Variants of a minibinder against a Collinsella MoaB/Mog domain-containing protein

The starting design was a 64-residue minibinder that laid its strands across a mostly helical patch of a MoaB/Mog domain-containing protein from Collinsella. All structures here, and every gain, loss or tie, were computed rather than measured.

Target sequence: MDISFAVITCSDTRDLTRDEAGAALKRLVLEAGWSVASHVVVKDEQEQIALAIVDACDQVDADIVITCGGTGLSLRDVTPEATRSVCDRDVPGIAEAMRAYSMTKTRRAMLSRAVCMQRGRHLVINFPGSTKAALECWEGISDQLEHACKMTAGCGH

Starting binder: RPDLYQIKFRYKGERYVIFFFDDPPDSTALVRNYDTGEAEKFDTLSKALEKYKDAEDVELKKLQ

Modelled complex:
Amino acid sequence: MDISFAVITCSDTRDLTRDEAGAALKRLVLEAGWSVASHVVVKDEQEQIALAIVDACDQVDADIVITCGGTGLSLRDVTPEATRSVCDRDVPGIAEAMRAYSMTKTRRAMLSRAVCMQRGRHLVINFPGSTKAALECWEGISDQLEHACKMTAGCGH
Amino acid sequence: RPDLYQIKFRYKGERYVIFFFDDPPDSTALVRNYDTGEAEKFDTLSKALEKYKDAEDVELKKLQ
């Protein structure tokens, strides 16, 4: 099954030419045999992040939207709030599994405010902004993504 | 959840969508050309509307 991803990097400092974590996630998507329909960088501003999520779901029509960054404790970290503002249903098990897996690597994972939610059929998953943490989160949950998309798309028998 | 809107339109033969919130008014807007796949962020909705002021087939829809 092909799965299309949108990658949204949330950062005050990165741009598309300097987005190591976003680029690494795109490589992992392609290596899994899946596609990347868009990759954008937005500031750590709640409205910019929320509109990027809406665009990724409603216009790009990606199956999975990955945000990268903005999940920590800084007052500038607002990606979970942006996600909740435009998504309908919480998917707590994915975010819990990501933190649990990351806890095997570092206890700092307990400070993540990352969420996973649905907007309609689209799955929106918050990833941390560092390359190492993002790759570890991918490792922790990537084996469930195809099944999740089959359930949301009605393609899974 | 905040009120969220889209405007679909045609401009110079291509199809576009603008996404924006109306509170606070005139806040950031995201425009996508869905014939080319290109997207552009605007600091304000007014700046987006000025760039596309000659748009045709304009449709406004409330998304939430």

Binder Leu4, Phe19, Phe21 and Leu30 covered a target helix whose nonpolar Ala50, Leu51 and Val54 lay among acidic Glu47, Asp55 and Asp58. Binder Arg32 formed a salt bridge with that Asp55, and both ends of the binder chain met the target around Ser85. Each step edited the best binder so far, called the reference, and was compared with it.

Step 1 was Arg1→Val + Val17→Tyr + Thr28→Ile. Arg1 had touched target Ser85, hydrogen-bonded to the Cys87 backbone and paired with Asp88, while Val17 lay against target Gln59 and Thr28 against Glu47. The variant was predicted to bind far worse. It could not be placed reliably on the target, so no contact could be blamed.

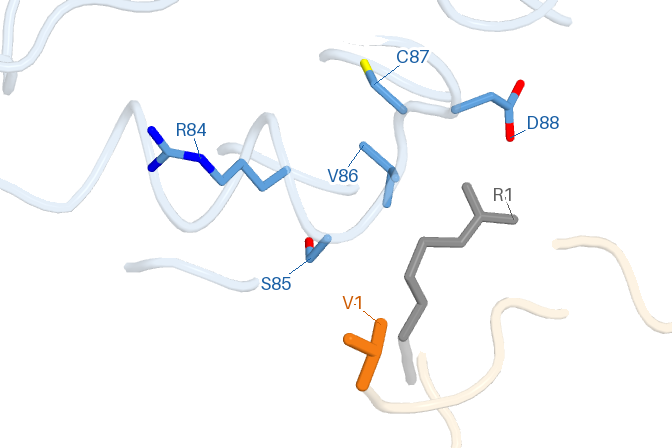
Arg1→Val, with the variant laid onto the earlier pose, showing the old side chain in gray, the new one in orange and target Arg84 through Asp88 in blue. Dashes in these pictures mark polar contacts in a single prediction; some don't hold up in repeat predictions, and the text doesn't count them.

Step 2, Arg1→Met, changed only that loop arginine, the partner of target Asp88. The result was a predicted loss. Methionine rested on target Val86 but made neither the salt bridge nor the backbone hydrogen bond, which were probably worth more than this nonpolar contact.

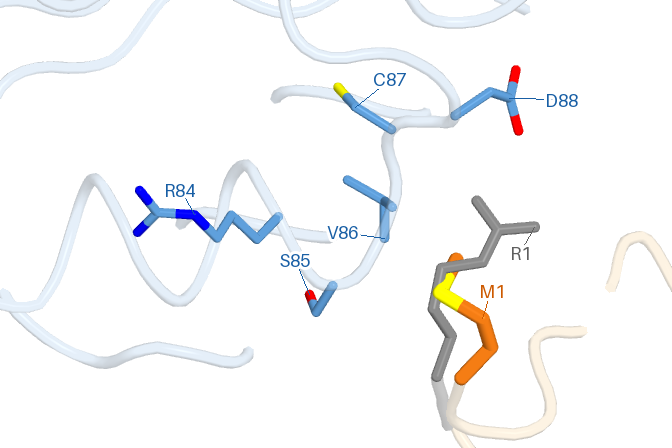
Arg1→Met beside target Ser85, Val86, Cys87 and Asp88.

Step 3 combined Leu4→Phe + Val17→Ile + Phe21→Tyr in the first two strands. On the target, Leu4 had touched Val54, Val17 had touched Gln59, and Phe21 had sat among Glu47, Ala50, Leu51 and Val86. A large predicted loss followed, with no trustworthy placement of the binder. Added bulk may have spoiled the fit, though the edits were not separated.

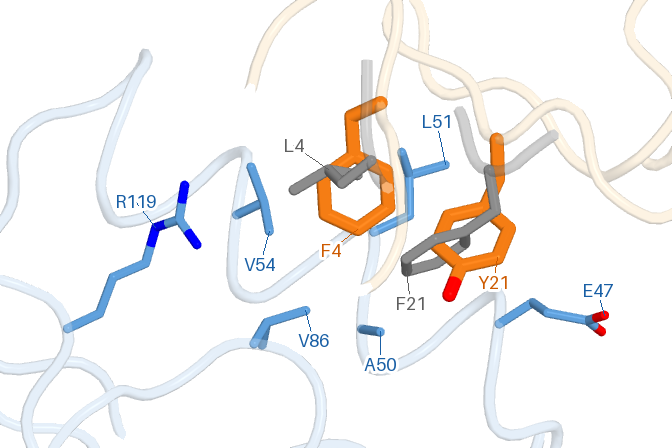
Leu4→Phe and Phe21→Tyr near target Ala50, Leu51, Val54 and Val86.

In step 4, Asp23→Leu replaced a loop residue that only grazed target Glu47. This design was predicted to bind worse. Leucine made fuller contact with Glu47, so the contacts did not explain the loss.

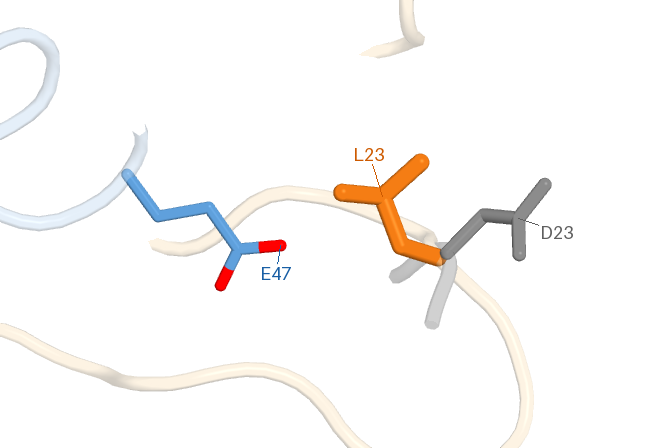
Asp23→Leu next to target Glu47.

Step 5 was Phe19→Glu + Leu30→Ile + Leu63→Tyr. Phe19 had covered target Val54, Asp55, Asp58 and Gln59, Leu30 had met target Leu51 and Asp55, and Leu63 had hardly reached the surface. Predicted binding was far worse, and the arrangement of the complex was uncertain. Putting a carboxylate beside two target aspartates was one plausible cause.

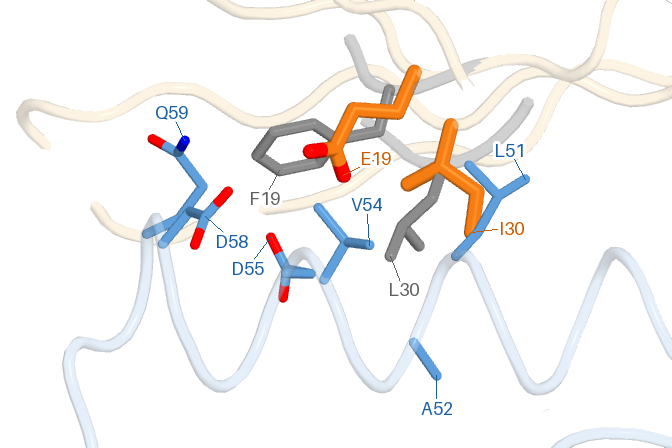
Phe19→Glu and Leu30→Ile along target Leu51, Val54, Asp55 and Asp58.

Step 6 made the single edit Phe19→Asp, at the same strand position over the target helix. It brought a large predicted loss. The ring's packing disappeared, and the new acid sat close to target Asp55. Binder Arg1 also lost its bond to target Cys87, and binder Arg32 left target Val60. Lost coverage and charge repulsion probably acted together, consistent with step 5.

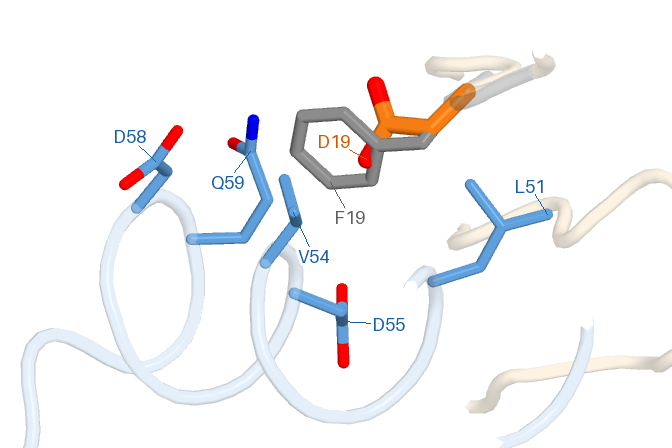
Phe19→Asp facing target Val54, Asp55, Asp58 and Gln59.

Step 7, Ala39→Tyr, altered a fourth-strand residue with no lasting target contact. The variant was predicted to bind better and became the reference. Tyrosine lay against target Val40 and hydrogen-bonded to the backbone of target Val41. Binder Arg32 meanwhile traded its contacts with target Gln59 and Val60 for a hydrogen bond to Ser38. The longer side chain apparently reached a target strand that alanine could not.

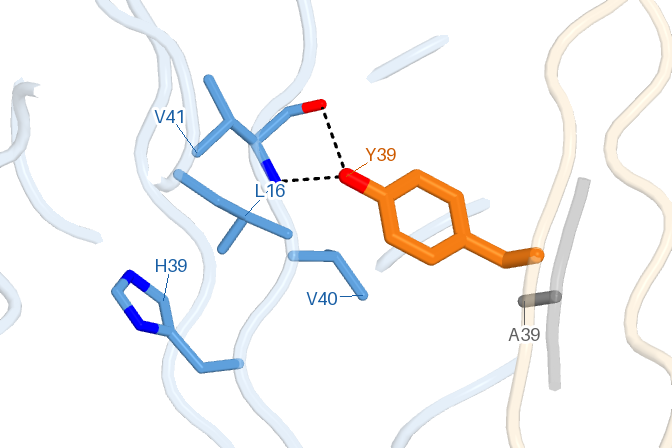
Ala39→Tyr beside target Leu16, His39, Val40 and Val41.

Step 8 tried Phe20→Ile + Thr28→Ile + Gln64→Val. Phe20 had skimmed target Leu51, Thr28 had met target Glu47 and Gln48, and Gln64 had touched target Val86 while hydrogen-bonding to Arg119 and the Ser85 backbone. The predicted loss was large. Ile20 stayed marginal, Ile28 kept only Gln48, and Val64 had no stable partner. Binder Arg1 lost its salt bridge too, suggesting that the polar anchors at both chain ends had loosened.

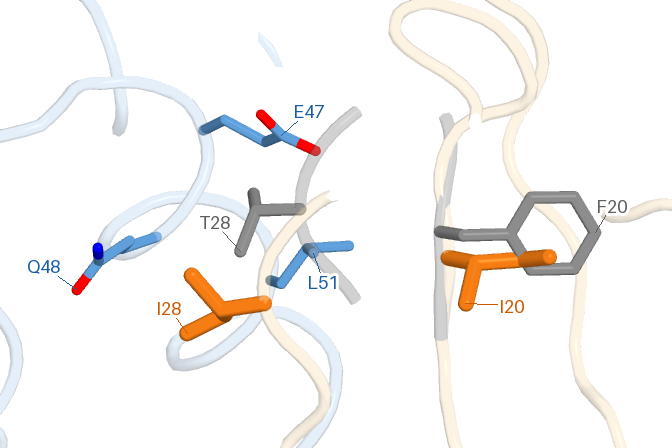
Thr28→Ile and Phe20→Ile near target Glu47, Gln48 and Leu51.

Step 9 was Lys41→Ile in the fourth strand, where lysine had hydrogen-bonded to the target's Val41 backbone and touched its Val42. A predicted gain made this the reference, with Tyr39 retained. Isoleucine gave up the bond and nestled against target Val42 and Gln48, while binder Thr28 gained hydrogen bonds to target Glu47 and contact with Leu51. A branched side chain that favors strands may have seated this edge more snugly.

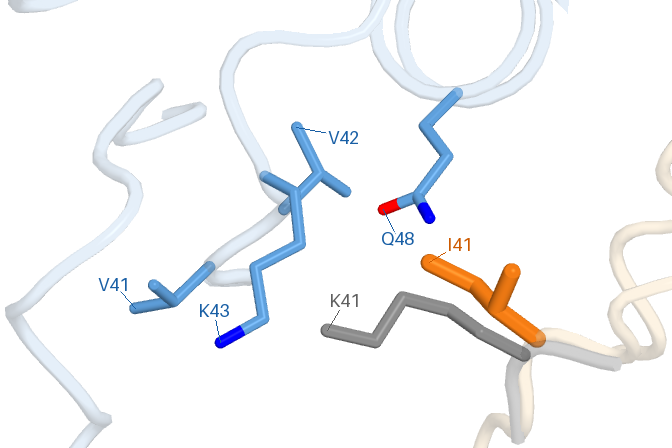
Lys41→Ile against target Val41, Val42, Lys43 and Gln48.

In step 10, Arg32→Leu replaced the third-strand partner of target Asp55 and Ser38. The design was predicted to bind far worse. Leucine scarcely reached target Asp55 and Gln59, and binder Val17 and Phe19 each lost packing. This acidic stretch seemed to need arginine's length and positive charge.

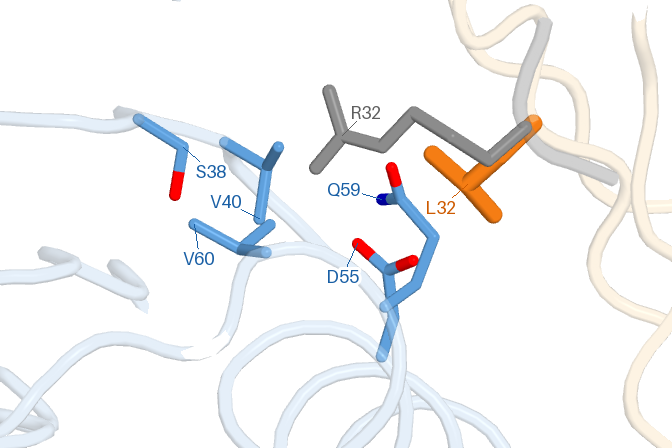
Arg32→Leu near target Ser38, Asp55, Gln59 and Val60.

Step 11 joined Leu4→Asp + Val17→Asn + Ser27→His. The old residues had touched target Val54, Gln59 and, faintly, Glu47, respectively. The outcome was a large predicted loss. Asn17 and His27 hydrogen-bonded to target Gln59 and Glu47, and Asp4 paired with target Arg119 but sat near Asp58. Repulsion there, plus reduced packing by binder Phe19 and Phe21, may have outweighed the new polar contacts.

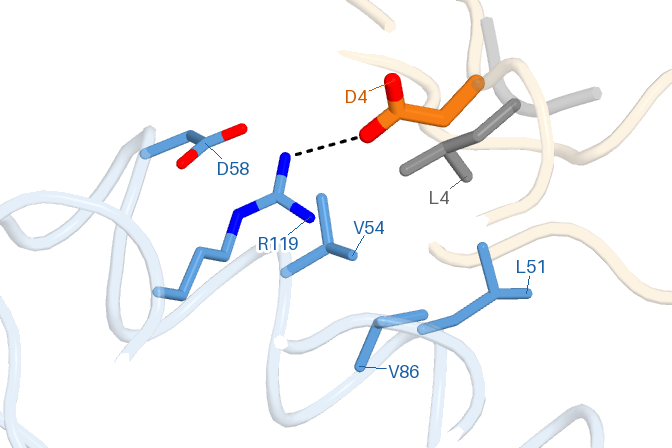
Leu4→Asp among target Val54, Asp58, Val86 and Arg119.

Step 12, Phe21→Leu, exchanged the ring lying among target Glu47, Ala50, Leu51 and Val86. Predicted binding was about unchanged, and the reference kept phenylalanine. Leucine still touched Glu47 and Leu51, and binder Pro2 regained target Ser85, so a smaller nonpolar side chain appeared sufficient.

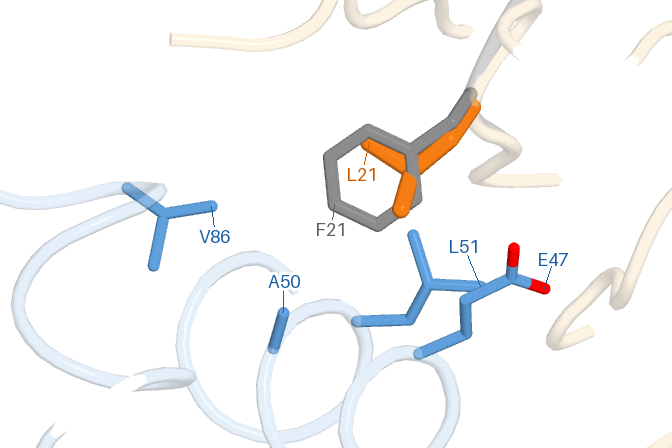
Phe21→Leu with target Glu47, Ala50, Leu51 and Val86.

Step 13 was Leu4→Asp + Ser27→His + Tyr39→Val. Leu4 had rested on target Val54, Ser27 had brushed target Glu47, and Tyr39 had engaged target Leu16, Val40 and Val41. This combination was predicted to bind far worse. Asp4 again lay near target Asp58 and Arg119, now without Val54, and His27 again bonded to Glu47. Val39 kept only Val40, and binder Gln64 lost its hydrogen bonds. Any of these losses could have contributed.

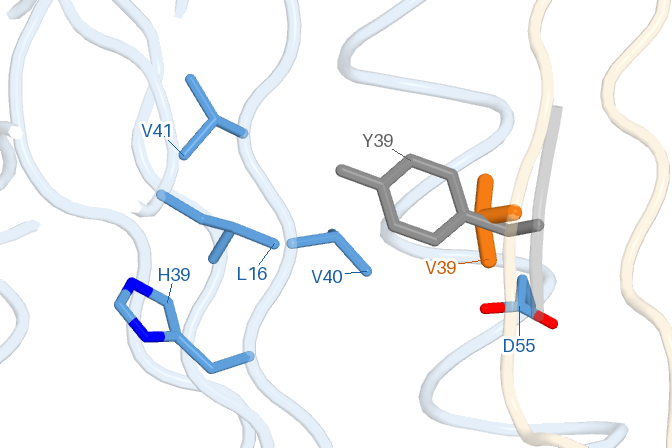
Tyr39→Val beside target Leu16, Val40 and Val41.

Step 14 took Leu4→Phe alone, at the first-strand contact with target Val54. It gave a large predicted loss, although the ring kept Val54 and added target Val86 and Arg119. The contacts offered no clear cause, but a site too tight for a ring would fit both this result and step 3.

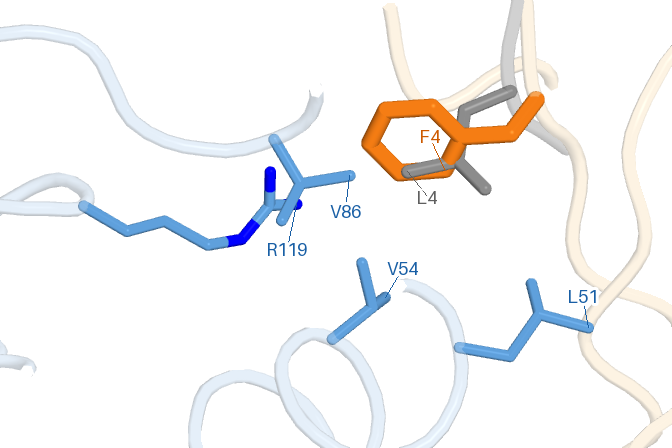
Leu4→Phe among target Leu51, Val54, Val86 and Arg119.

Step 15, Asp23→Tyr, changed the loop aspartate, which by then sat near the like charge of target Glu47. The prediction was roughly a tie, and the reference stood. Tyrosine made only glancing contact with Glu47. Any relief from repulsion may have been offset, since binder Arg1 lost its salt bridge and binder Thr28 its backbone hydrogen bond.

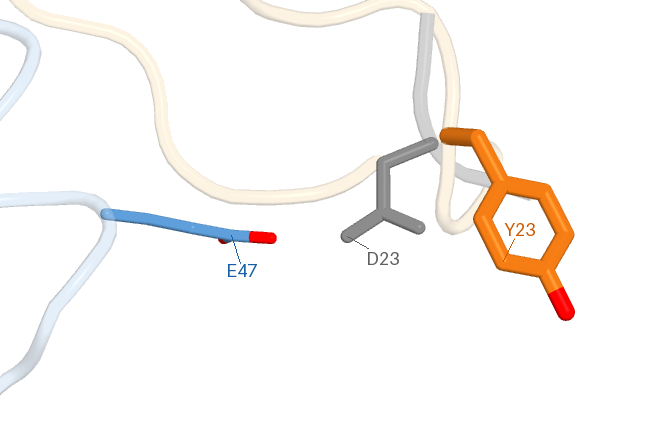
Asp23→Tyr next to target Glu47.

Step 16 was Asp23→Lys + Leu30→Phe + Tyr34→Ile. Asp23 had faced target Glu47, Leu30 had covered target Leu51, Ala52 and Asp55, and Tyr34 had leaned on target Gln59. The variant was predicted to bind better and became the reference. Lys23 formed a salt bridge with Glu47, Phe30 and Ile34 kept their predecessors' partners, and binder Arg32 regained target Val60. Turning repulsion into attraction plausibly helped, as might the broader ring, but no edit was tested alone.

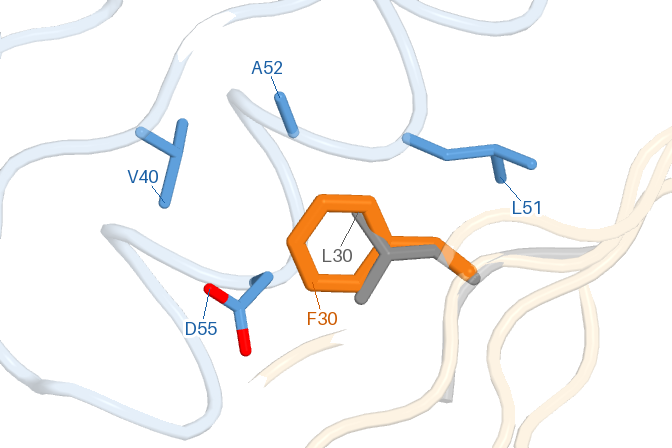
Leu30→Phe over target Val40, Leu51, Ala52 and Asp55.

The best design overall carried Asp23→Lys + Leu30→Phe + Tyr34→Ile + Ala39→Tyr + Lys41→Ile. It was predicted to bind far better than the start, with a confidently modelled interface.

Final binder: RPDLYQIKFRYKGERYVIFFFDKPPDSTAFVRNIDTGEYEIFDTLSKALEKYKDAEDVELKKLQ

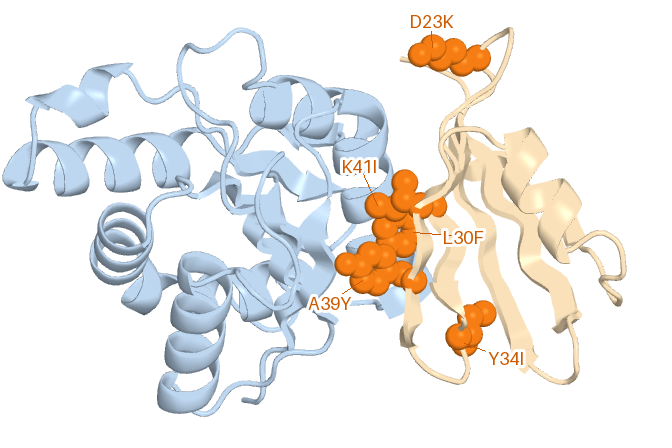
The final complex, with the target pale blue, the binder pale orange and the side chains that differ from the start as orange spheres.

The predictions favored a nonpolar binder face over the target helix: leucine at position 4, phenylalanine at 19, and either residue at 21. Around it they favored polar anchors, with binder Arg32 on target Asp55, Arg1 on target Asp88 and, less certainly, Gln64 on target Ser85 and Arg119. Binder Tyr39 and Ile41, both reaching a target strand, each brought a predicted gain alone, whereas Lys23, Phe30 and Ile34 were supported only as a group. The predictions argued against an acid at binder position 19, a ring or probably an acid at 4, and nonpolar replacements for either anchoring arginine.